# Side-chain replacements in a nanobody designed against a phage major structural protein

Target, phage major structural protein (possibly a single domain): MIKITSPEQELYDYFYAFSQSSGYKTYDHLPMQQENAPYPFVIVGNIQVVPIATKTSLNGNVLITIDIWGDKKQRFTVSDMAERFFRAAIGQVLTDDYRFYGRVEDQSKEFTQDQSVPDTVLNRATLILNLNIL

Starting nanobody, numbered sequentially along the chain: QLQLVESGGGLVQAGGSMRLSCAASGTSSLRPDGWHRQAPGKQRELVARIIIVFTYYDDSVKGRFTISRDNTKNTVYLQMNSLKVEDTAVYYCAATRSRTASPSASDVDYWGQGTQVTVSS

Modelled complex:
């Protein structure tokens, strides 16, 4: 029997499970009201598929957005969590039905601070993980 | 549609080992990914779950039980070592769409029929 699970869904599930196995509180959406979600937490977010057609096959890249949020005391924690995701996207990644390869130069991480509440600082890391479908 | 069939249960001495298997058939893309157990008079509880290569275990079985998967056979396994009398239960194979690491019984989408494991002293 042929199973029909897309490569992007399997790669998404991989990083979601990676986050949970690392002990992180993990969501597939921004939790309602940031004040209620316990910091730190991870959002495994948007998936983008960039197809690349060749004469011999239809391949492409999968881009996955990871957001990591921490309170003011957790700057180094958020940085450490971001580094773990960054490194996990480099090299070969195997899922149930597919293989992927991530080049270090294709991954990005950005650190920002959110001060929308006076006298409150939230630390945020945003990663774009970019892996080729092999 | 997904059908799960467990095998490998039975009677074993305390301290012994046993391996459970669960094979899946059907048209669903969902795969067997976990084991739950129900002891007499108790609720069905998670024992182990595997998502791709990531594994999760109930604290009572960590270090003694190992979950694994053979995707070519669409089969999930539970290797049980150093068995104790309190491991006696009906063991159920599960398939779950939810991404939670520790699904409750209500999170499970498909169950097997169960296989009895009895550990004698």
């Amino acid at each position: 029997m042929i199973k029909i699970t897309s490569p992007e869904q399997e790669l998404y599930d991989y990083f979601y499970a990676f986050s949970q196995s690392s002990g992180y509180k993990t969501y597939d959406h921004l939790p309602m009201q940031q004040e209620n979600a316990p910091y730190p937490f991870v959002i495994v977010g948007n998936i983008q598929v960039v197809p690349i057609a060749t004469k011999t096959s239809l391949n492409g890249n999968v881009l996955i957005t990871i957001d990591i949020w921490g309170d003011k005391k957790q700057r180094f924690t958020v940085s450490d969590m971001a580094e773990r995701f960054f490194r996990a996207a480099i090299g070969q990644v195997l899922t149930d039905d597919y293989r992927f390869y991530g080049r270090v130069e294709d991954q990005s991480k950005e650190f920002t601070q959110d001060q929308s509440v006076p006298d409150t600082v939230l630390n945020r890391a945003t990663l774009i993980l970019n892996l080729n479908i092999l | 549609q997904l059908q799960l069939v467990e095998s490998g249960g039975g009677l074993v001495q305390a301290g012994g080992s046993m391996r459970l298997s669960c094979a899946a058939s059907g048209t669903s893309s969902l795969r067997p990914d976990g084991w739950h157990r129900q002891a007499p008079g108790k609720q069905r509880e998670l024992v182990a779950r595997i998502i791709i290569v990531f594994t999760y275990y109930d604290d009572s079985v960590k270090g003694r039980f190992t979950i694994s998967r053979d995707n070519t056979k669409n089969t999930v396994y539970l290797q049980m070592n150093s068995l104790k009398v309190e491991d006696t239960a009906v063991y159920y194979c599960a398939a779950t769409r939810s991404r939670t690491a520790s699904p409750s019984a209500s999170d499970v989408d498909y169950w097997g029929q169960g296989t009895q494991v009895t550990v004698s002293s």

All structures and outcomes described here were predicted by computation, and none was measured in an experiment.

## Round 1: T27W+I52V

The binder variant T27W+I52V was inferior by the score to the starting design, which remained the template, the best design so far. In the binder's first hypervariable loop, CDR1, T27 had rested against target M1, while I52 in CDR2 had met target D13 and Y14. The variant could not be placed reliably on the target. Either the added bulk at 27 or the shorter side chain at 52 could have been responsible.

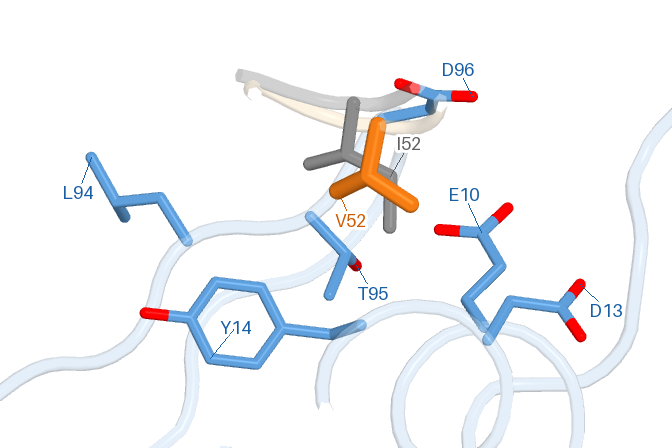
I52V is shown with target E10, D13, Y14 and L94 to D96, with the old side chain in gray, the new one in orange and target residues in blue. Only one of the repeated predictions is pictured each time, with dashes for its possible hydrogen bonds; the description keeps to bonds found in a majority of the models.

## Round 2: F54V

With F54V, the modelled interaction became much weaker. The ring of binder F54, in CDR2, had lain against Y14, A17, F18 and S21 on one face of a target helix. The variant had no dependable pose, and the small valine side chain was probably unable to cover this largely hydrophobic surface.

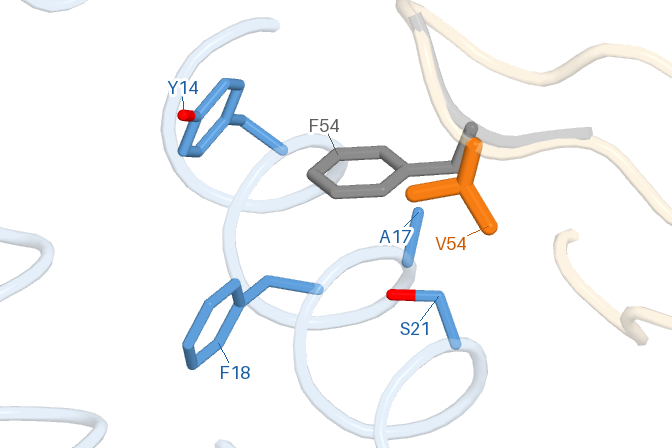
F54V is overlaid on the template's pose beside target Y14, A17, F18 and S21.

## Round 3: L30Y+R31L

The calculation strongly disfavored L30Y+R31L. Within CDR1, L30 had made no persistent contact with the target, whereas R31 had formed salt bridges with D96 and D97 in a target loop. No reliable complex emerged. Loss of the positive charge was a plausible cause, although this round could not separate it from the change at 30.

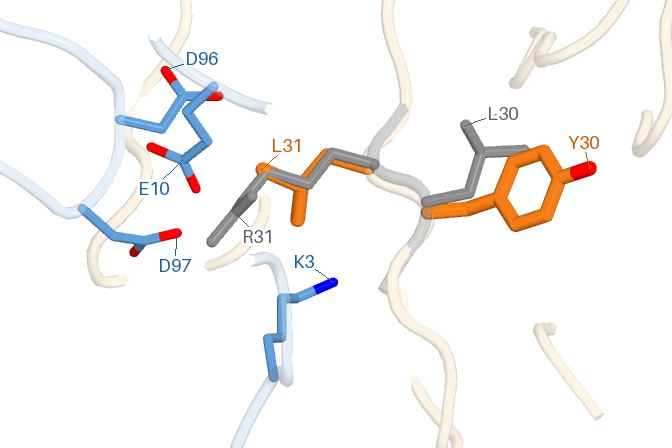
L30Y+R31L is superimposed on the template's pose near target K3, E10, D96 and D97.

## Round 4: R31S

R31S alone had a large negative predicted effect. Serine is too short and lacks the charge to reproduce the salt bridges to target D96 and D97, and the binder's placement again became uncertain. Replacing the arginine was thus enough to disrupt the model even with L30 intact.

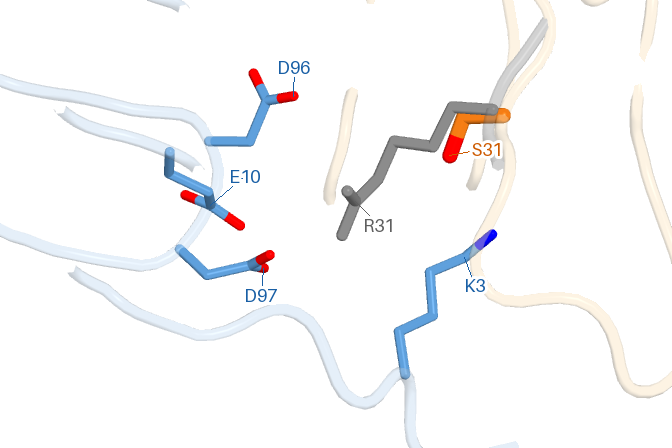
R31S is laid onto the template's pose with target K3, E10, D96 and D97.

## Round 5: R99L

R99L was far inferior by the score. In CDR3, R99 had lain along target Y12 and Y16, formed salt bridges with D13 and D28, and hydrogen-bonded through its backbone to Q20. The variant yielded no trustworthy pose. Leucine presumably lacked the reach and polar end suited to this mixed aromatic and acidic site.

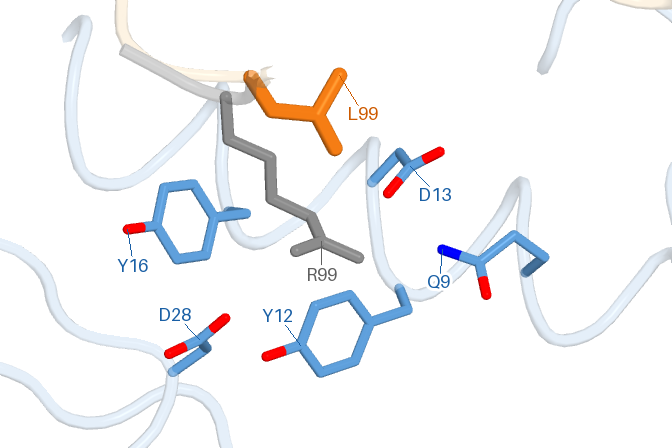
R99L is overlaid on the template's pose among target Q9, Y12, D13, Y16 and D28.

## Round 6: A101V

A101V left the modelled interaction essentially unchanged and was not carried forward. In CDR3, A101 had only grazed target Q20, whereas valine packed against A17 and Q20 and made a backbone hydrogen bond to Q20. However, binder Y56 lost its hydrogen bond to the target A17 backbone and its packing with Q20, so the gains and losses may have cancelled.

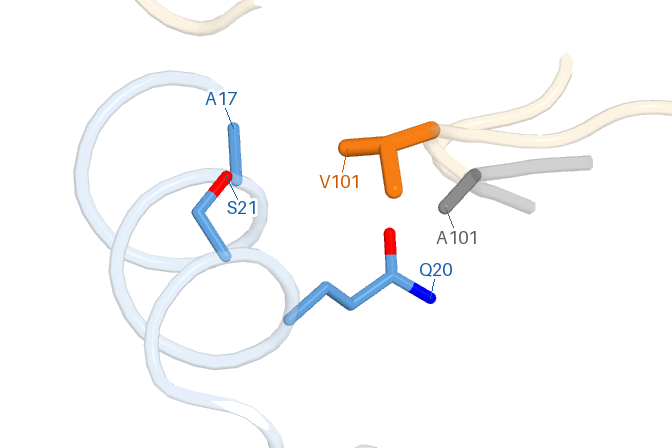
A101V is shown beside target A17, Q20 and S21.

## Round 7: I52Y+R99Y

The predicted effect of I52Y+R99Y was neutral, and the template was retained. Binder Y52 kept the contacts with target D13 and Y14 and extended to T95 and D96. Binder Y99 gave up the salt bridges and the backbone bond to target Q20, but packed against Y12, D13 and Y16 and hydrogen-bonded to Q9. A long, polar-tipped side chain might therefore stand in for arginine, although a gain at 52 could have masked a loss at 99.

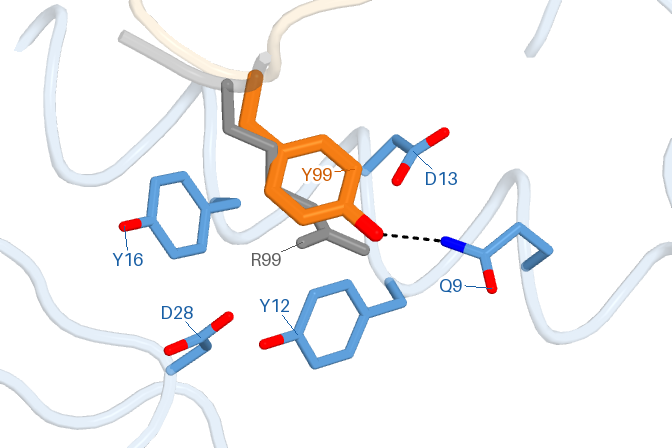
R99Y is shown among target Q9, Y12, D13, Y16 and D28.

## Round 8: T27L

The calculation neither favored nor disfavored T27L, which was set aside. Leucine rested against target M1 just as threonine had, so its larger hydrophobic surface found no new partner at the target's N-terminus.

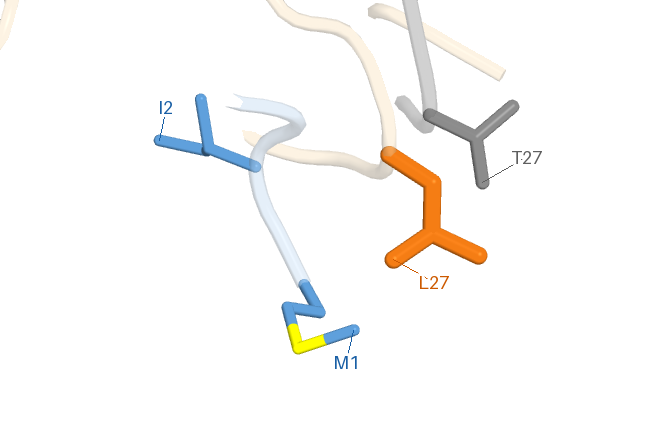
T27L appears next to target M1 and I2.

## Round 9: F54I

F54I made the modelled interaction much weaker. As with valine, no reliable pose remained once the ring facing target Y14, A17, F18 and S21 was removed. Both substitutes are hydrophobic and branched near the backbone, which suggested that this patch needed the broad, flat shape of phenylalanine as well as its nonpolar character.

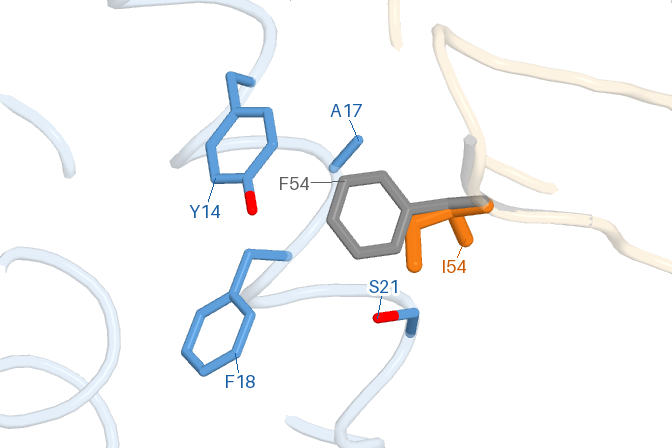
F54I is superimposed on the template's pose against target Y14, A17, F18 and S21.

## Round 10: S29F+T100S

S29F+T100S was superior by the score and became the template. In CDR1, S29 had only brushed target K3, I4 and T5, whereas phenylalanine packed against them. Backbone hydrogen bonds also formed from binder G26 to target M1 and from binder S28 to target K3, and binder R31 gained packing with target I2. In CDR3, position 100 stayed in marginal contact with target Q20. The contacts pointed to the ring helping CDR1 align with the target's N-terminal segment, but neither replacement was tested alone.

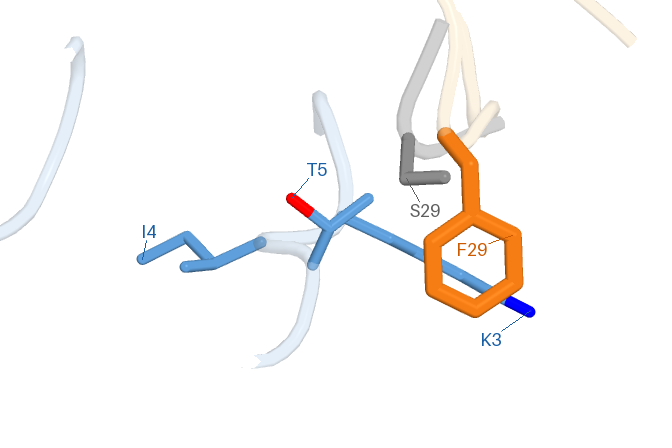
S29F is shown alongside target K3, I4 and T5.

## Round 11: R31P

R31P was heavily disfavored by the calculation. It removed the side chain that bridged to target D96 and D97 and now also lay against I2, leaving no well-defined complex. Proline may have distorted CDR1, but the result with serine suggested that losing arginine was explanation enough.

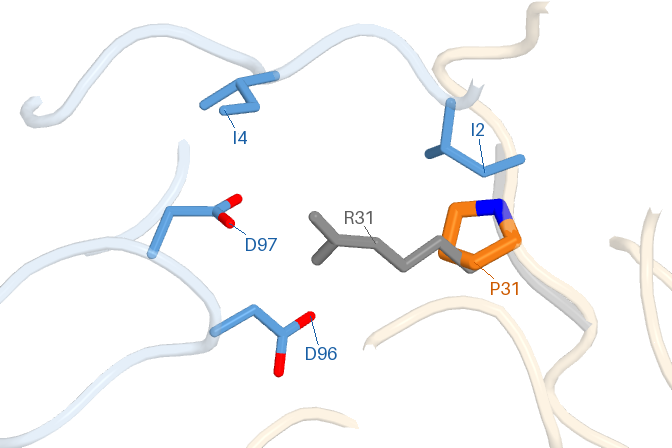
R31P is laid onto the template's pose near target I2, I4, D96 and D97.

## Round 12: S28D

The predicted effect of S28D was negative. Binder S28 had been linked backbone to backbone with target K3, whereas aspartate held no stable contact. The bond between binder G26 and target M1 also disappeared, as did the packing of binder R31 and N74 against target I2. A side chain can influence bonds made by the backbone, here perhaps by altering the loop's preferred shape.

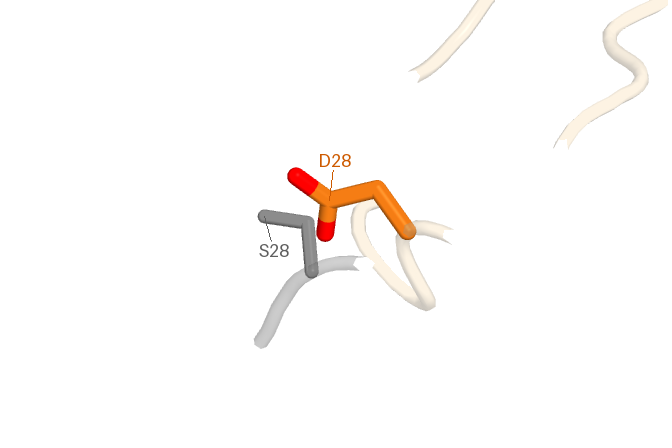
S28D is shown with no target residue close enough to be drawn.

## Round 13: S102F

With S102F the modelled interaction grew stronger, and this variant became the template. Neither serine nor phenylalanine at this CDR3 position touched the target consistently. The backbone hydrogen bond from binder R99 to target Q20, seen in the starting design but absent from the preceding template, returned. An effect on loop conformation was possible, but direct contacts did not explain the gain.

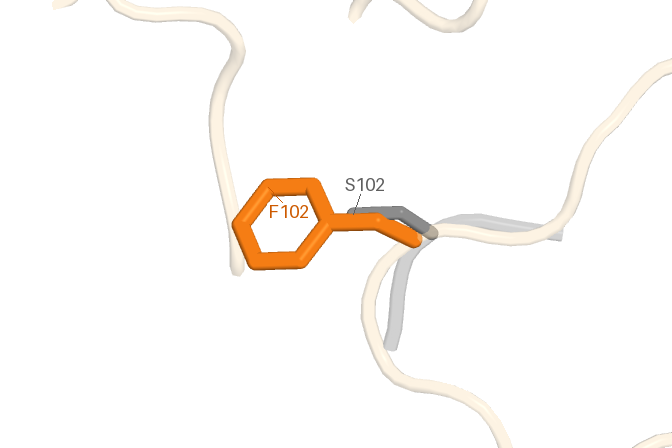
S102F is shown without target residues, none being within drawing distance.

## Round 14: A101L

A101L was level with the template by the score and was not kept. In this template, A101 already packed against target Q20 and bonded to it through the backbone. Leucine preserved this and reached S21, while binder F102 came against target Q20. In exchange, binder I52 lost contact with target D13, and binder Y56 lost its bond to A17 and its packing with Q20. Like valine, leucine appeared to compete with Y56 for the same stretch of helix.

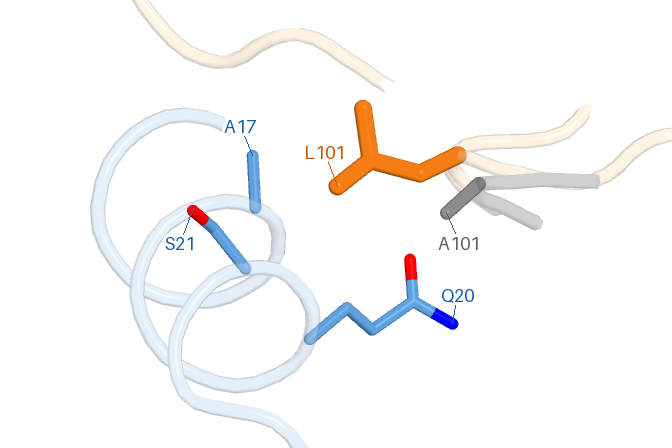
A101L appears beside target A17, Q20 and S21.

## Round 15: I52Q

I52Q had a large positive predicted effect and was incorporated into the template. Glutamine retained the packing of isoleucine against target D13, Y14 and T95 and added a hydrogen bond to the backbone of D96. The neighboring binder residue V53 also gained contact with target Y14. Glutamine probably suited this junction of helix and loop because its methylene groups could pack while its amide satisfied a backbone polar group.

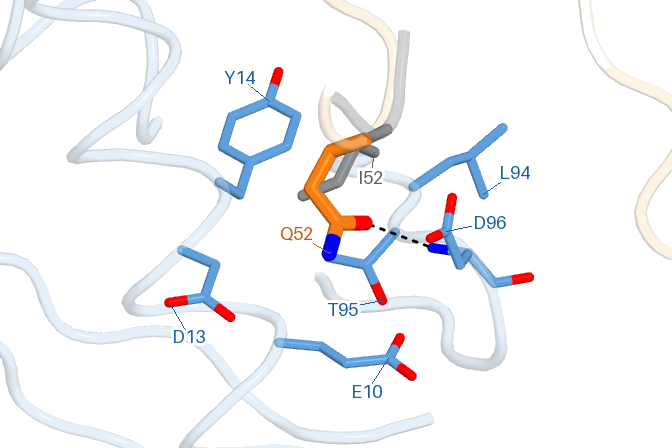
I52Q is shown with target E10, D13, Y14 and L94 to D96.

## Round 16: Q52Y

The calculation disfavored Q52Y. Tyrosine spread over more of the target, touching E10 and D96 as well as D13, Y14 and T95. However, the hydrogen bond to the D96 backbone was lost, along with the contact between binder V53 and target Y14. Broader packing apparently did not make up for these interactions.

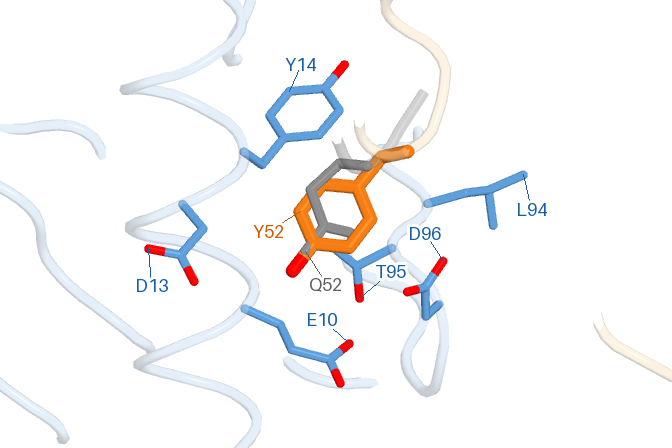
Q52Y is shown among target E10, D13, Y14 and L94 to D96.

## Round 17: R31N

Under R31N, the modelled interaction weakened sharply. Asparagine merely skimmed target K3, without the salt bridges to D96 and D97 or the packing against I2. Binder G26 and S28 lost their backbone bonds to target M1 and K3, and binder F29 lost contact with target I4. A new bond from binder Q52 to the target E10 backbone did not compensate. R31 thus seemed to help hold the surrounding part of CDR1 in place.

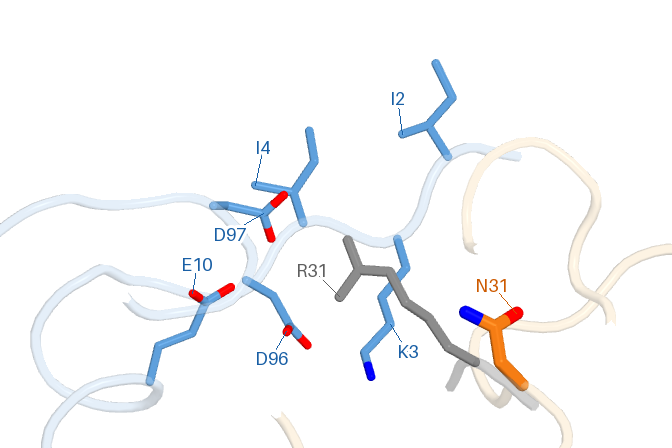
R31N appears with target I2, K3, I4, E10, D96 and D97.

## Round 18: Q52H

Q52H had no appreciable predicted effect, and glutamine was retained. Histidine preserved the packing with target D13, Y14 and T95 and the hydrogen bond to the D96 backbone. It added packing with E10 and D96 and a bond to the D96 side chain, while binder V53 lost contact with target Y14. Since tyrosine had also lost the V53 contact, the ability to hydrogen-bond to D96 was the likelier reason that histidine matched glutamine and tyrosine did not.

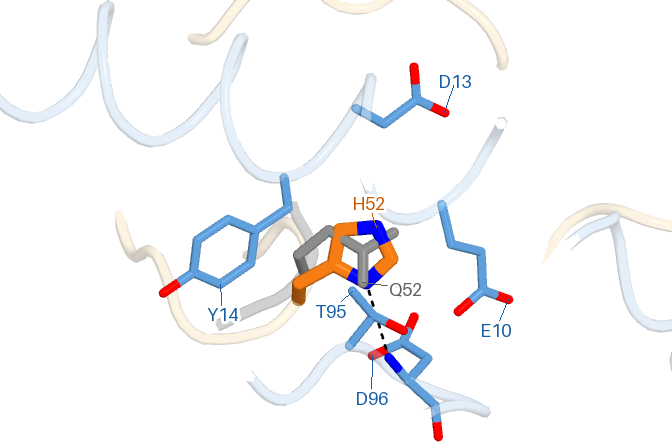
Q52H is shown beside target E10, D13, Y14, T95 and D96.

## The final design and the preferences of the target

The best design overall carried S29F+I52Q+T100S+S102F. It was far superior to the starting design by the score, and its interface was predicted with confidence.

Final nanobody: QLQLVESGGGLVQAGGSMRLSCAASGTSFLRPDGWHRQAPGKQRELVARIIQVFTYYDDSVKGRFTISRDNTKNTVYLQMNSLKVEDTAVYYCAATRSRSAFPSASDVDYWGQGTQVTVSS

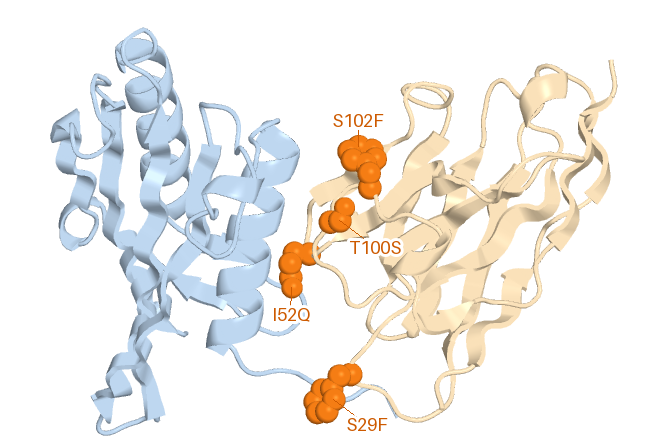
The final complex is shown with the target in pale blue, the binder in pale orange and the side chains that differ from the start as orange spheres.

In the predictions, binder positions 31, 52, 54 and 99 carried the interface. The calculation favored arginine at 31, reaching target D96 and D97, and the aromatic ring of phenylalanine at 54, covering the helix face from Y14 to S21. At 52 it preferred a side chain that could both pack and hydrogen-bond to the target D96 backbone, as glutamine and histidine did. At 99 it favored a long side chain with a polar end against target Y12, D13 and Y16: arginine, or possibly tyrosine, which was tested only alongside I52Y. Phenylalanine was also favored at 29, beside the target's N-terminus and in combination with T100S, and at 102, for no clear structural reason.

The predictions argued against replacing R31, placing aliphatic residues at 54 or 99, exchanging Q52 for tyrosine, or introducing aspartate at 28, where CDR1 paired with the target backbone. Larger aliphatic side chains at 27 and 101 brought no predicted benefit, and at 101 their added contacts came at the expense of those made by binder Y56.